A helical glutamate of archaeal DNA-directed RNA polymerase subunit F lay where both chains of a designed antibody Fv converged, met by an arginine and a leucine from the heavy chain (HC) and a tyrosine from the light chain (LC).

Target sequence: MIHTKTPLTLVEVKEIVSKLEEKQELKAYLKKFTKLSKDKAEKLKEELAGLNNLKMKEEHVVKIIDFLPMDAEDLNKIFIDVSLTEEEINAIVEIVKKYGS

Starting Fv: VH: EVQLVESGGGLVKPGGSLRLSCAASGFVFEMFRMHWVRQTPEKRLEWVATINYKGDETYFPDSVKGRFTISRDNAKNSLYLQMNSLRAEDTAVYYCARDRLPFYTSGSYEMAVWGQGTTVTVSS VL: DIVMTQTPLSLSVTPGQPASISCKSSQRLLDDDGDNLLNWYLQKPGQSPQLLIYYASSRKSGVPDRFSGSGSGTDFTLKISRVEAEDVGVYYCMQDLQGLPTFGGGTKVEIK

Here is the predicted structure of the unmutated complex.
């Protein structure tokens, strides 16, 4: 049994108690602040895979979902380890635009 | 177009071994988690093995664990099932299958693409 | 293992009439996101299985809207609003909670 000597913040009390359920509360919090719903994120993943682009790795897809790059400048910030052609950039941007606004 | 083609099935005696292959085309194979599923002569479907997209994590039901090994060669777009210590109950049509979504390493197995199957018969 | 029980074992349906297939699981199939991890497959004669429904009620692209999935927890239903000749085959439910998939025993649908 842990007894406090000073008032704990709500966060501190939750930290002590949440060691048993921490994952569920954290998951709910993160889901609230993501840009896309699960359904839309899955559809975007599927469309990106459909481009059949070997340059596209898991880390790129995650960042595309998180940031929804709408132009070449933003996309190139994601693909820092490989050069995309103009055609490849356009294909990705056209897909991402479906999920914007 | 997306295609999976299994091969390597045949007749084998109990205690024997067999290696199945699955050739993938029409998609970026290295993005996808892959599975083996078998269909018994009684038409029951049984999941047999899963391998993540990198090839470094594998999963099996207890019925085949320790006897079967799943592997992949992403450079060759190929999936493999090594079956050892075969038993009569392993007789089935074996399918390879691909998930609906790329880069899925946990959770839902939405096997959206299936091959035509290859027949394994374990009999004296 | 999660046991999946399908009923009926077979259906004989007059063309144009509805069909309903039940799938019951031995455990609740909810994941952390609140989705029911229940899939429906159709295996037409001489073919491999094909995915129809995922997350209990989401139709895979290209699946006709006469197919609908419903249910939650442990009780799930696949409905075909008007059965057509090409709907003949064996229907399987599958759960994949915690990455250990198990299938129902199948329901054979025939045209009468």
């Amino acid at each position: 049994m842990i007894h406090t000597k000073t008032p704990l913040t709500l966060v501190e009390v939750k930290e002590i108690v949440s060691k048993l359920e921490e994952k569920q509360e954290l998951k709910a919090y993160l889901k609230k602040f993501t840009k896309l719903s699960k359904d839309k994120a899955e559809k975007l993943k599927e469309e990106l895979a459909g481009l059949n682009n070997l340059k596209m790795k898991e880390e790129h897809v995650v960042k595309i979902i998180d940031f929804l790059p709408m132009d070449a400048e933003d996309l190139n910030k994601i693909f820092i380890d490989v050069s995309l052609t103009e055609e490849e950039i356009n294909a990705i941007v056209e897909i991402v635009k479906k999920y914007g606004s | 177009e997306v295609q999976l083609v299994e091969s390597g099935g045949g007749l084998v005696k109990p205690g024997g071994s067999l290696r199945l292959s699955c050739a993938a085309s029409g998609f970026v194979f290295e993005m996808f988690r892959m599975h083996w599923v078998r269909q018994t002569p009684e038409k029951r479907l049984e999941w047999v093995a899963t391998i993540n997209y990198k090839g470094d994590e594998t999963y099996f039901p207890d019925s085949v664990k320790g006897r079967f090994t799943i592997s992949r060669d992403n450079a060759k777009n190929s999936l493999y099932l090594q079956m050892n210590s075969l038993r009569a109950e392993d007789t089935a049509v074996y399918y390879c299958a691909r998930d609906r979504l790329p880069f899925y390493t946990s959770g839902s197995y939405e096997m959206a693409v299936w091959g035509q199957g290859t027949t394994v018969t374990v009999s004296s | 293992d999660i046991v999946m029980t399908q009923t009926p074992l077979s259906l004989s349906v007059t063309p144009g009439q509805p069909a309903s297939i039940s799938c019951k699981s031995s455990q609740r199939l909810l994941d952390d996101d609140g989705d029911n991890l229940l899939n429906w497959y159709l295996q037409k004669p001489g073919q491999s299985p094909q995915l129809l429904i995922y997350y209990a009620s989401s139709r895979k692209s290209g699946v006709p809207d006469r197919f609908s999935g419903s249910g939650s927890g442990t009780d799930f239903t696949l409905k075909i609003s008007r059965v057509e000749a090409e709907d003949v085959g064996v229907y399987y439910c599958m759960q994949d909670l915690q990455g250990l998939p198990t299938f129902g025993g199948g329901t054979k649908v025939e045209i009468k």

All structures and effects described here came from computation, and none was measured in the laboratory. Residues are numbered sequentially along each chain, and those labelled HC or LC belong to the binder.

In the starting complex, that glutamate, target Glu42, was touched by HC Arg100, HC Leu101 and LC Tyr55. To one side, LC Asp31, Asp33 and Asp35 gathered around target Lys38. To the other, the HC loops covered the target surface from Lys45 to Val61.

## Mutant 1: LC D31E/D32I

For this binder, LC D31E/D32I was predicted to be binding-neutral. LC Asp31 had formed a salt bridge with target Lys38 that the longer glutamate did not keep, while LC position 32 made no lasting contact in either form. The neighbouring aspartates may have been enough to satisfy the lysine. The starting design remained the running best.

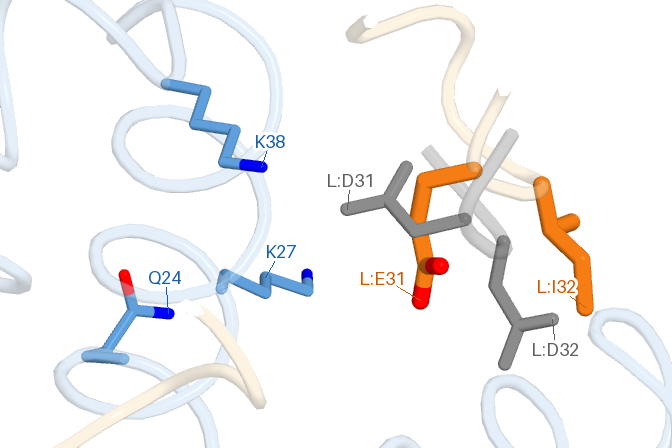
LC D31E/D32I with target Gln24, Lys27 and Lys38, showing old side chains in gray, new ones in orange and target residues in blue. Dashes in these pictures mark polar contacts in a single prediction; a bond that most other predictions lack is treated as absent in the text.

## Mutant 2: HC F103K

When HC F103K was introduced into the running best, predicted binding was greatly weakened. HC Phe103, in CDR-H3, had rested against target Lys57, Glu58 and Val61, and the mutant could not be placed reliably on the target. A flexible, charged lysine was probably a poor substitute for a broad nonpolar ring.

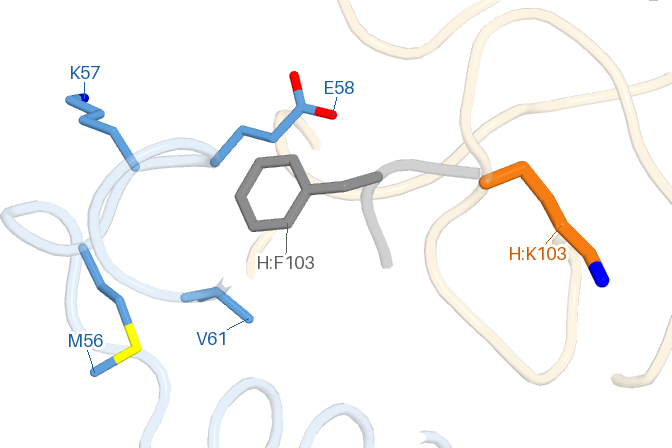
HC F103K laid onto the earlier design's pose, with target Met56, Lys57, Glu58 and Val61.

## Mutant 3: HC M31K/LC D31N

The computation for HC M31K/LC D31N gave much weaker binding. HC Met31 had packed against target Ala49 and Met56, and LC Asp31 had paired with target Lys38; afterwards, no well-defined complex emerged. A charge on the nonpolar patch was a plausible cause, but neither mutation was tested alone.

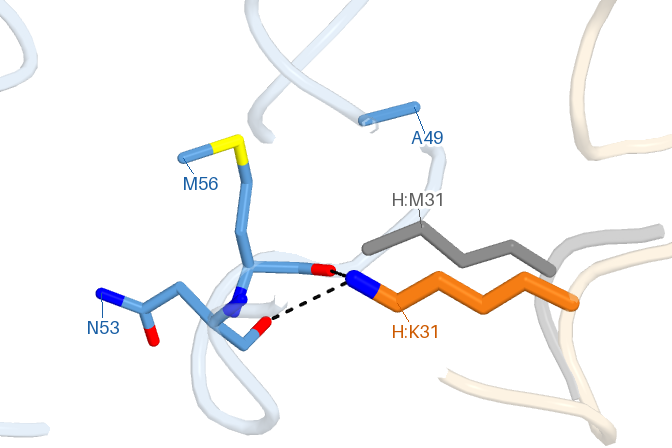
HC M31K with target Ala49, Asn53 and Met56.

## Mutant 4: LC D32Q

With LC D32Q in place, the binder was expected to hold the target about as before. Neither aspartate nor glutamine at this CDR-L1 position engaged the target consistently, which agreed with the tolerance of isoleucine in mutant 1. The mutation was not kept.

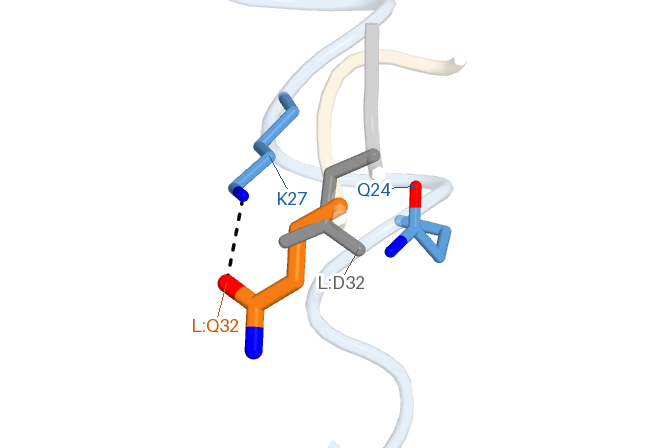
LC D32Q with target Gln24 and Lys27.

## Mutant 5: HC L101V

Introducing HC L101V brought an improvement in predicted binding. In CDR-H3, leucine had touched only target Glu42, whereas valine lay against both Glu42 and Lys45. HC Phe32 also gained contact with target Ala49. The shorter, β-branched side chain may have let the loops settle more snugly on the helix. This mutant became the running best.

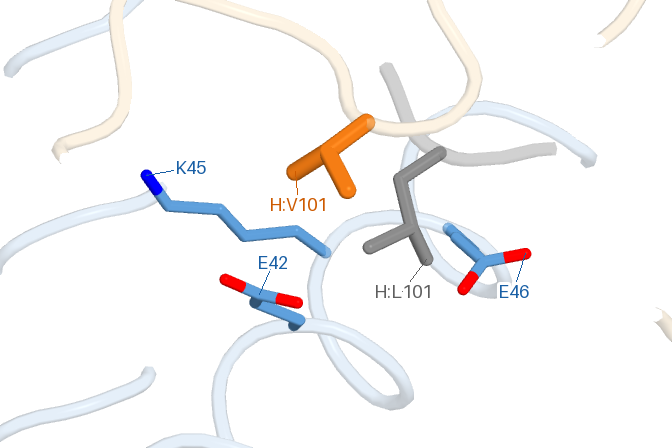
HC L101V with target Glu42, Lys45 and Glu46.

## Mutant 6: LC Y55F

Between LC Y55F and the running best, the predicted advantage lay heavily with the running best. LC Tyr55, in CDR-L2, had both leaned on target Glu42 and hydrogen-bonded to it; with phenylalanine, the binding arrangement became uncertain. Because only the hydroxyl was removed, its bond to the carboxylate appeared to be important.

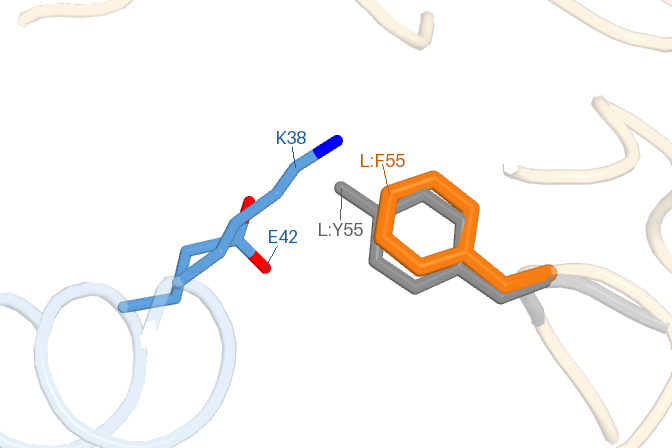
LC Y55F laid onto the earlier design's pose, with target Lys38 and Glu42.

## Mutant 7: HC F103I

For this binder, HC F103I severely hindered modelled binding. No dependable complex was found once the ring facing target Lys57, Glu58 and Val61 was gone. Isoleucine, unlike the earlier lysine, is nonpolar, so hydrophobicity alone seemed insufficient. The ring's reach and flat shape probably mattered too.

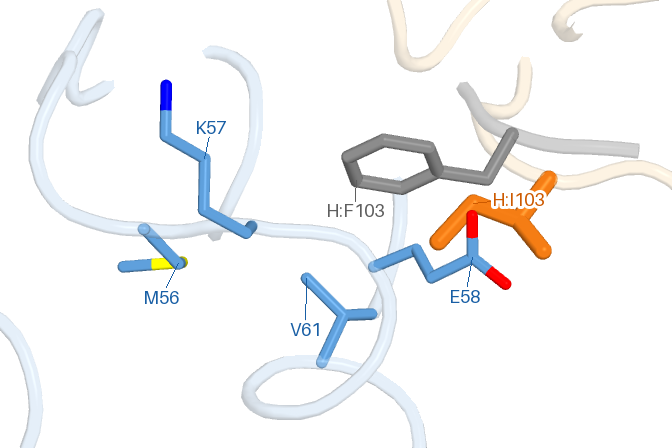
HC F103I with target Met56, Lys57, Glu58 and Val61.

## Mutant 8: HC R100T

When HC R100T was introduced, predicted binding fell sharply. HC Arg100 had formed salt bridges from CDR-H3 to target Glu42 and Glu46, a helical turn apart, and had packed along the latter. The mutant had no convincing placement, presumably because short, neutral threonine could neither span these carboxylates nor offset their charge.

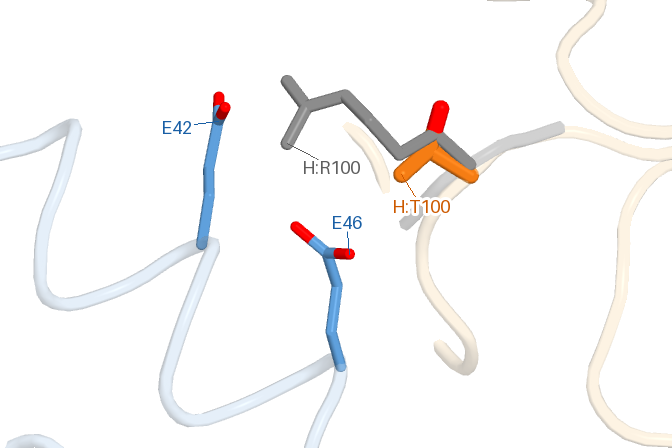
HC R100T laid onto the earlier design's pose, with target Glu42 and Glu46.

## Mutant 9: LC L100Y

The computed result for LC L100Y was weaker binding. This CDR-L3 position had no persistent contact with the target as either leucine or tyrosine, so the contacts did not explain the loss.

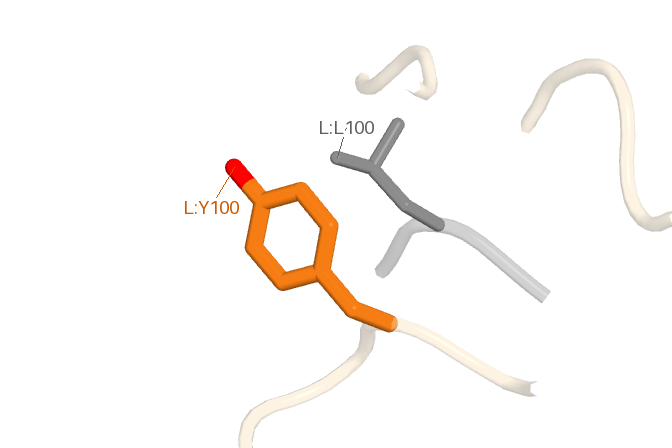
LC L100Y, with no target residue near enough to be drawn.

## Mutant 10: HC E110Q

Once HC E110Q was made, the binder was predicted to hold the target more tightly. HC Glu110, in CDR-H3, had placed a negative charge close to target Glu42. Glutamine only grazed that residue, while HC Tyr104 now packed against it. Since an amide keeps the size of the acid without its charge, relief of repulsion was the likely benefit. The mutation joined HC L101V in the running best.

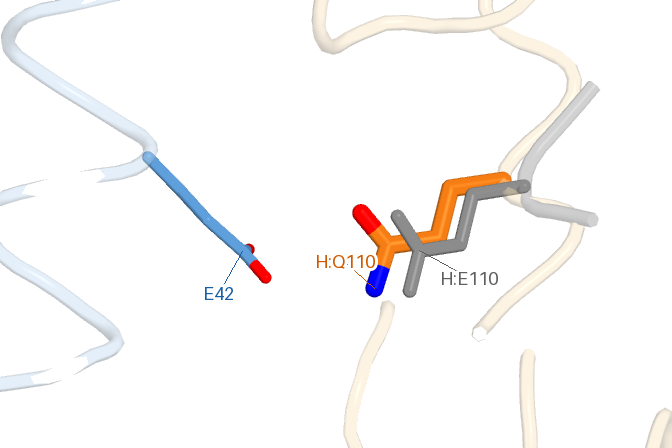
HC E110Q with target Glu42.

## Mutant 11: HC V28E/M31V

Introducing HC V28E/M31V produced a steep decline in predicted binding. In CDR-H1, HC Val28 had covered target Asn52 and Leu54, and HC Met31 had reached target Ala49 and Met56. The mutant adopted no trustworthy orientation. Charge beside the leucine, the shorter reach of valine, or both could have been responsible.

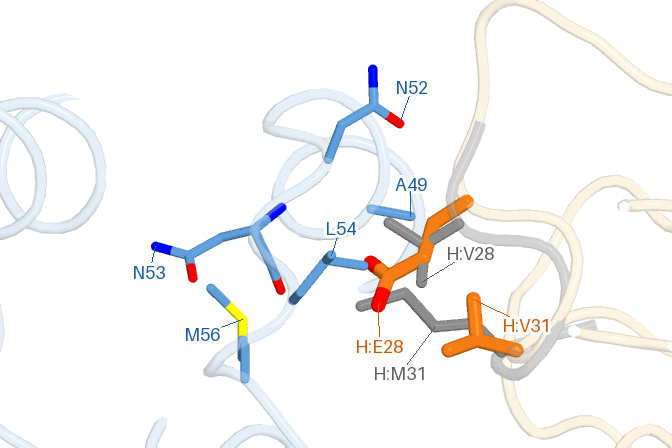
HC V28E/M31V with target Ala49, Asn52, Asn53, Leu54 and Met56.

## Mutant 12: LC R59L

LC R59L and the running best tied in predicted binding. Neither side chain at this CDR-L2 position made steady contact with the target, and the arginine was retained.

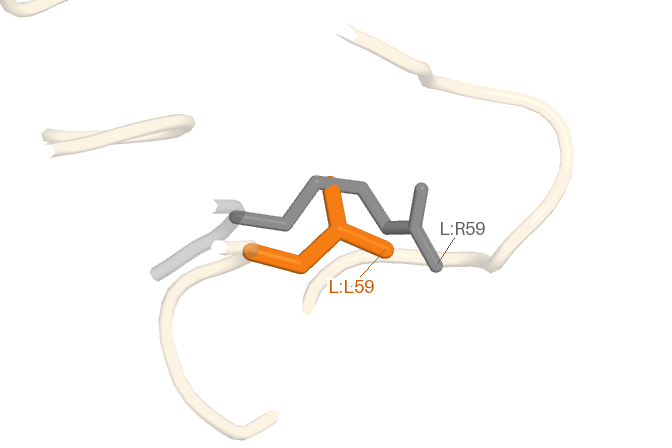
LC R59L, with no target residue close enough to appear.

## Mutant 13: HC T105S/S106G

For this binder, HC T105S/S106G was predicted to help binding. Neither CDR-H3 position held the target before or after, and HC Tyr104 lost its packing and a hydrogen bond with target Glu42, so the contacts did not account for the gain. Smaller residues may have eased the loop's conformation, although their separate effects were unknown. Both mutations were carried into the running best.

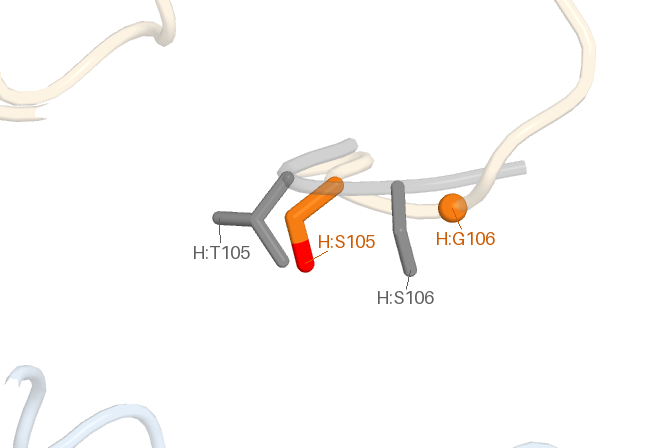
HC T105S/S106G, with the old binder laid onto the new pose and no target residue near enough to be drawn.

## Mutant 14: HC F32V/P102T

When HC F32V/P102T was introduced into the running best, modelled binding was far weaker. HC Phe32 had touched target Ala49, and HC Pro102 had sat against target Lys45 and Ala49; the mutant gave no reliable complex. Loss of aromatic bulk or of proline's backbone restraint might have disturbed this fit, but the two could not be separated.

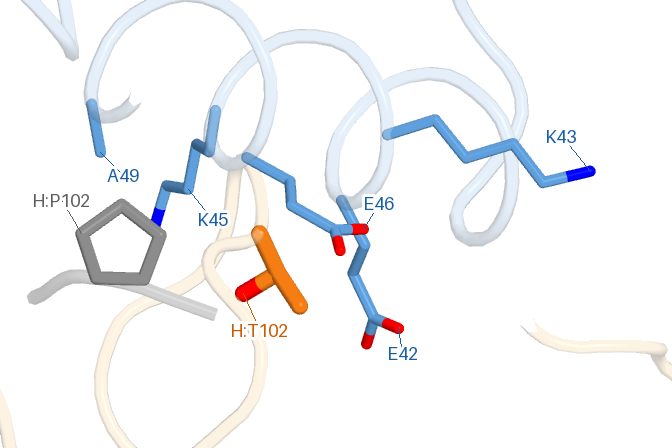
HC P102T laid onto the earlier design's pose, with target Glu42, Lys43, Lys45, Glu46 and Ala49.

## Mutant 15: HC K54Y/F103K

The computation for HC K54Y/F103K gave much weaker binding. HC Lys54, in CDR-H2, had merely brushed target Glu58, whereas HC Phe103 had packed against target Lys57, Glu58 and Val61. No clear binding mode remained. HC F103K had been very damaging alone and probably sufficed here, so little could be learned about the tyrosine.

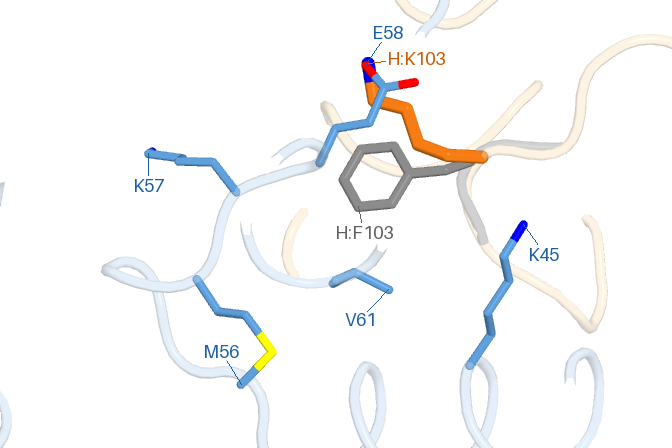
HC F103K with target Lys45, Met56, Lys57, Glu58 and Val61.

## Mutant 16: LC R59L

With LC R59L placed in the updated running best, the binder was expected to bind much as before. The position again lacked any lasting target contact, and the intervening CDR-H3 changes had apparently given it no new role. The mutation was left out.

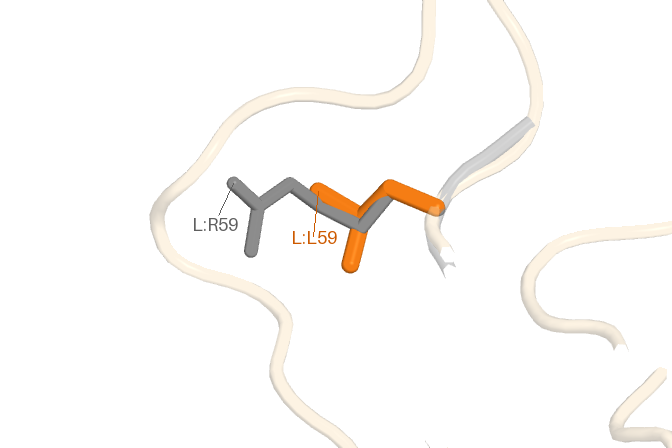
LC R59L, with no target residue within drawing distance.

## Mutant 17: HC F103H

Introducing HC F103H caused a large decline in predicted binding. Histidine maintained none of the phenylalanine's contacts with target Lys57, Glu58 and Val61, and HC Met31 also lost its hold on target Ala49 and Met56. A smaller, more polar ring thus seemed inadequate, and the phenylalanine may also have helped to seat CDR-H1.

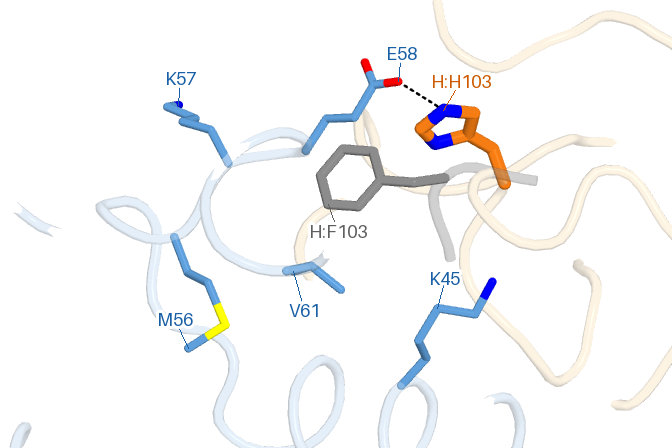
HC F103H with target Lys45, Met56, Lys57, Glu58 and Val61.

## The final design

The best design overall was mutant 13, which carried HC L101V/T105S/S106G/E110Q and an unchanged LC. It was predicted to bind far better than the starting Fv.

Final Fv: VH: EVQLVESGGGLVKPGGSLRLSCAASGFVFEMFRMHWVRQTPEKRLEWVATINYKGDETYFPDSVKGRFTISRDNAKNSLYLQMNSLRAEDTAVYYCARDRVPFYSGGSYQMAVWGQGTTVTVSS VL: DIVMTQTPLSLSVTPGQPASISCKSSQRLLDDDGDNLLNWYLQKPGQSPQLLIYYASSRKSGVPDRFSGSGSGTDFTLKISRVEAEDVGVYYCMQDLQGLPTFGGGTKVEIK

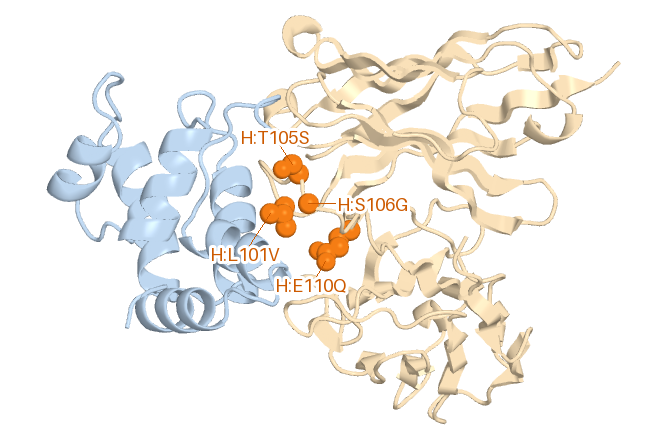
The whole final complex, with the target in pale blue, the binder in pale orange and side chains that differ from the start as orange spheres.

## What the predictions favored

Around target Glu42 and Glu46, the predictions favored a long cation at HC Arg100, a hydrogen-bonding ring at LC Tyr55, and a neutral amide in place of an acid at HC position 110. Along the same helix, compact HC Val101 was preferred to leucine, with HC Pro102 and Phe32 completing the packing at target Ala49. The small HC Ser105 and Gly106 were favored as a pair, without direct contact.

Against target Lys57, Glu58 and Val61, the preference was for the large nonpolar ring of HC Phe103, which lysine, isoleucine and histidine all failed to replace. Nonpolar HC Val28 and Met31 covered the adjoining target loop, although they were changed only in double mutants.

Polar contacts completed the interface. HC Glu30 paired with target Lys57, HC Tyr53 hydrogen-bonded to target Glu58, and the HC Gly26 backbone bonded to target Asn52, but none of these positions was varied. Of the LC aspartates around target Lys38, LC Asp31 could give up its salt bridge at little predicted cost.

LC positions 32 and 59 tolerated the substitutions tried, but tyrosine at LC position 100 was disfavored despite its lack of contact. Above all, the predictions argued against replacing HC Phe103, removing the polar partners of target Glu42 or setting a negative charge beside it and, more tentatively, putting charges into the nonpolar contacts of CDR-H1.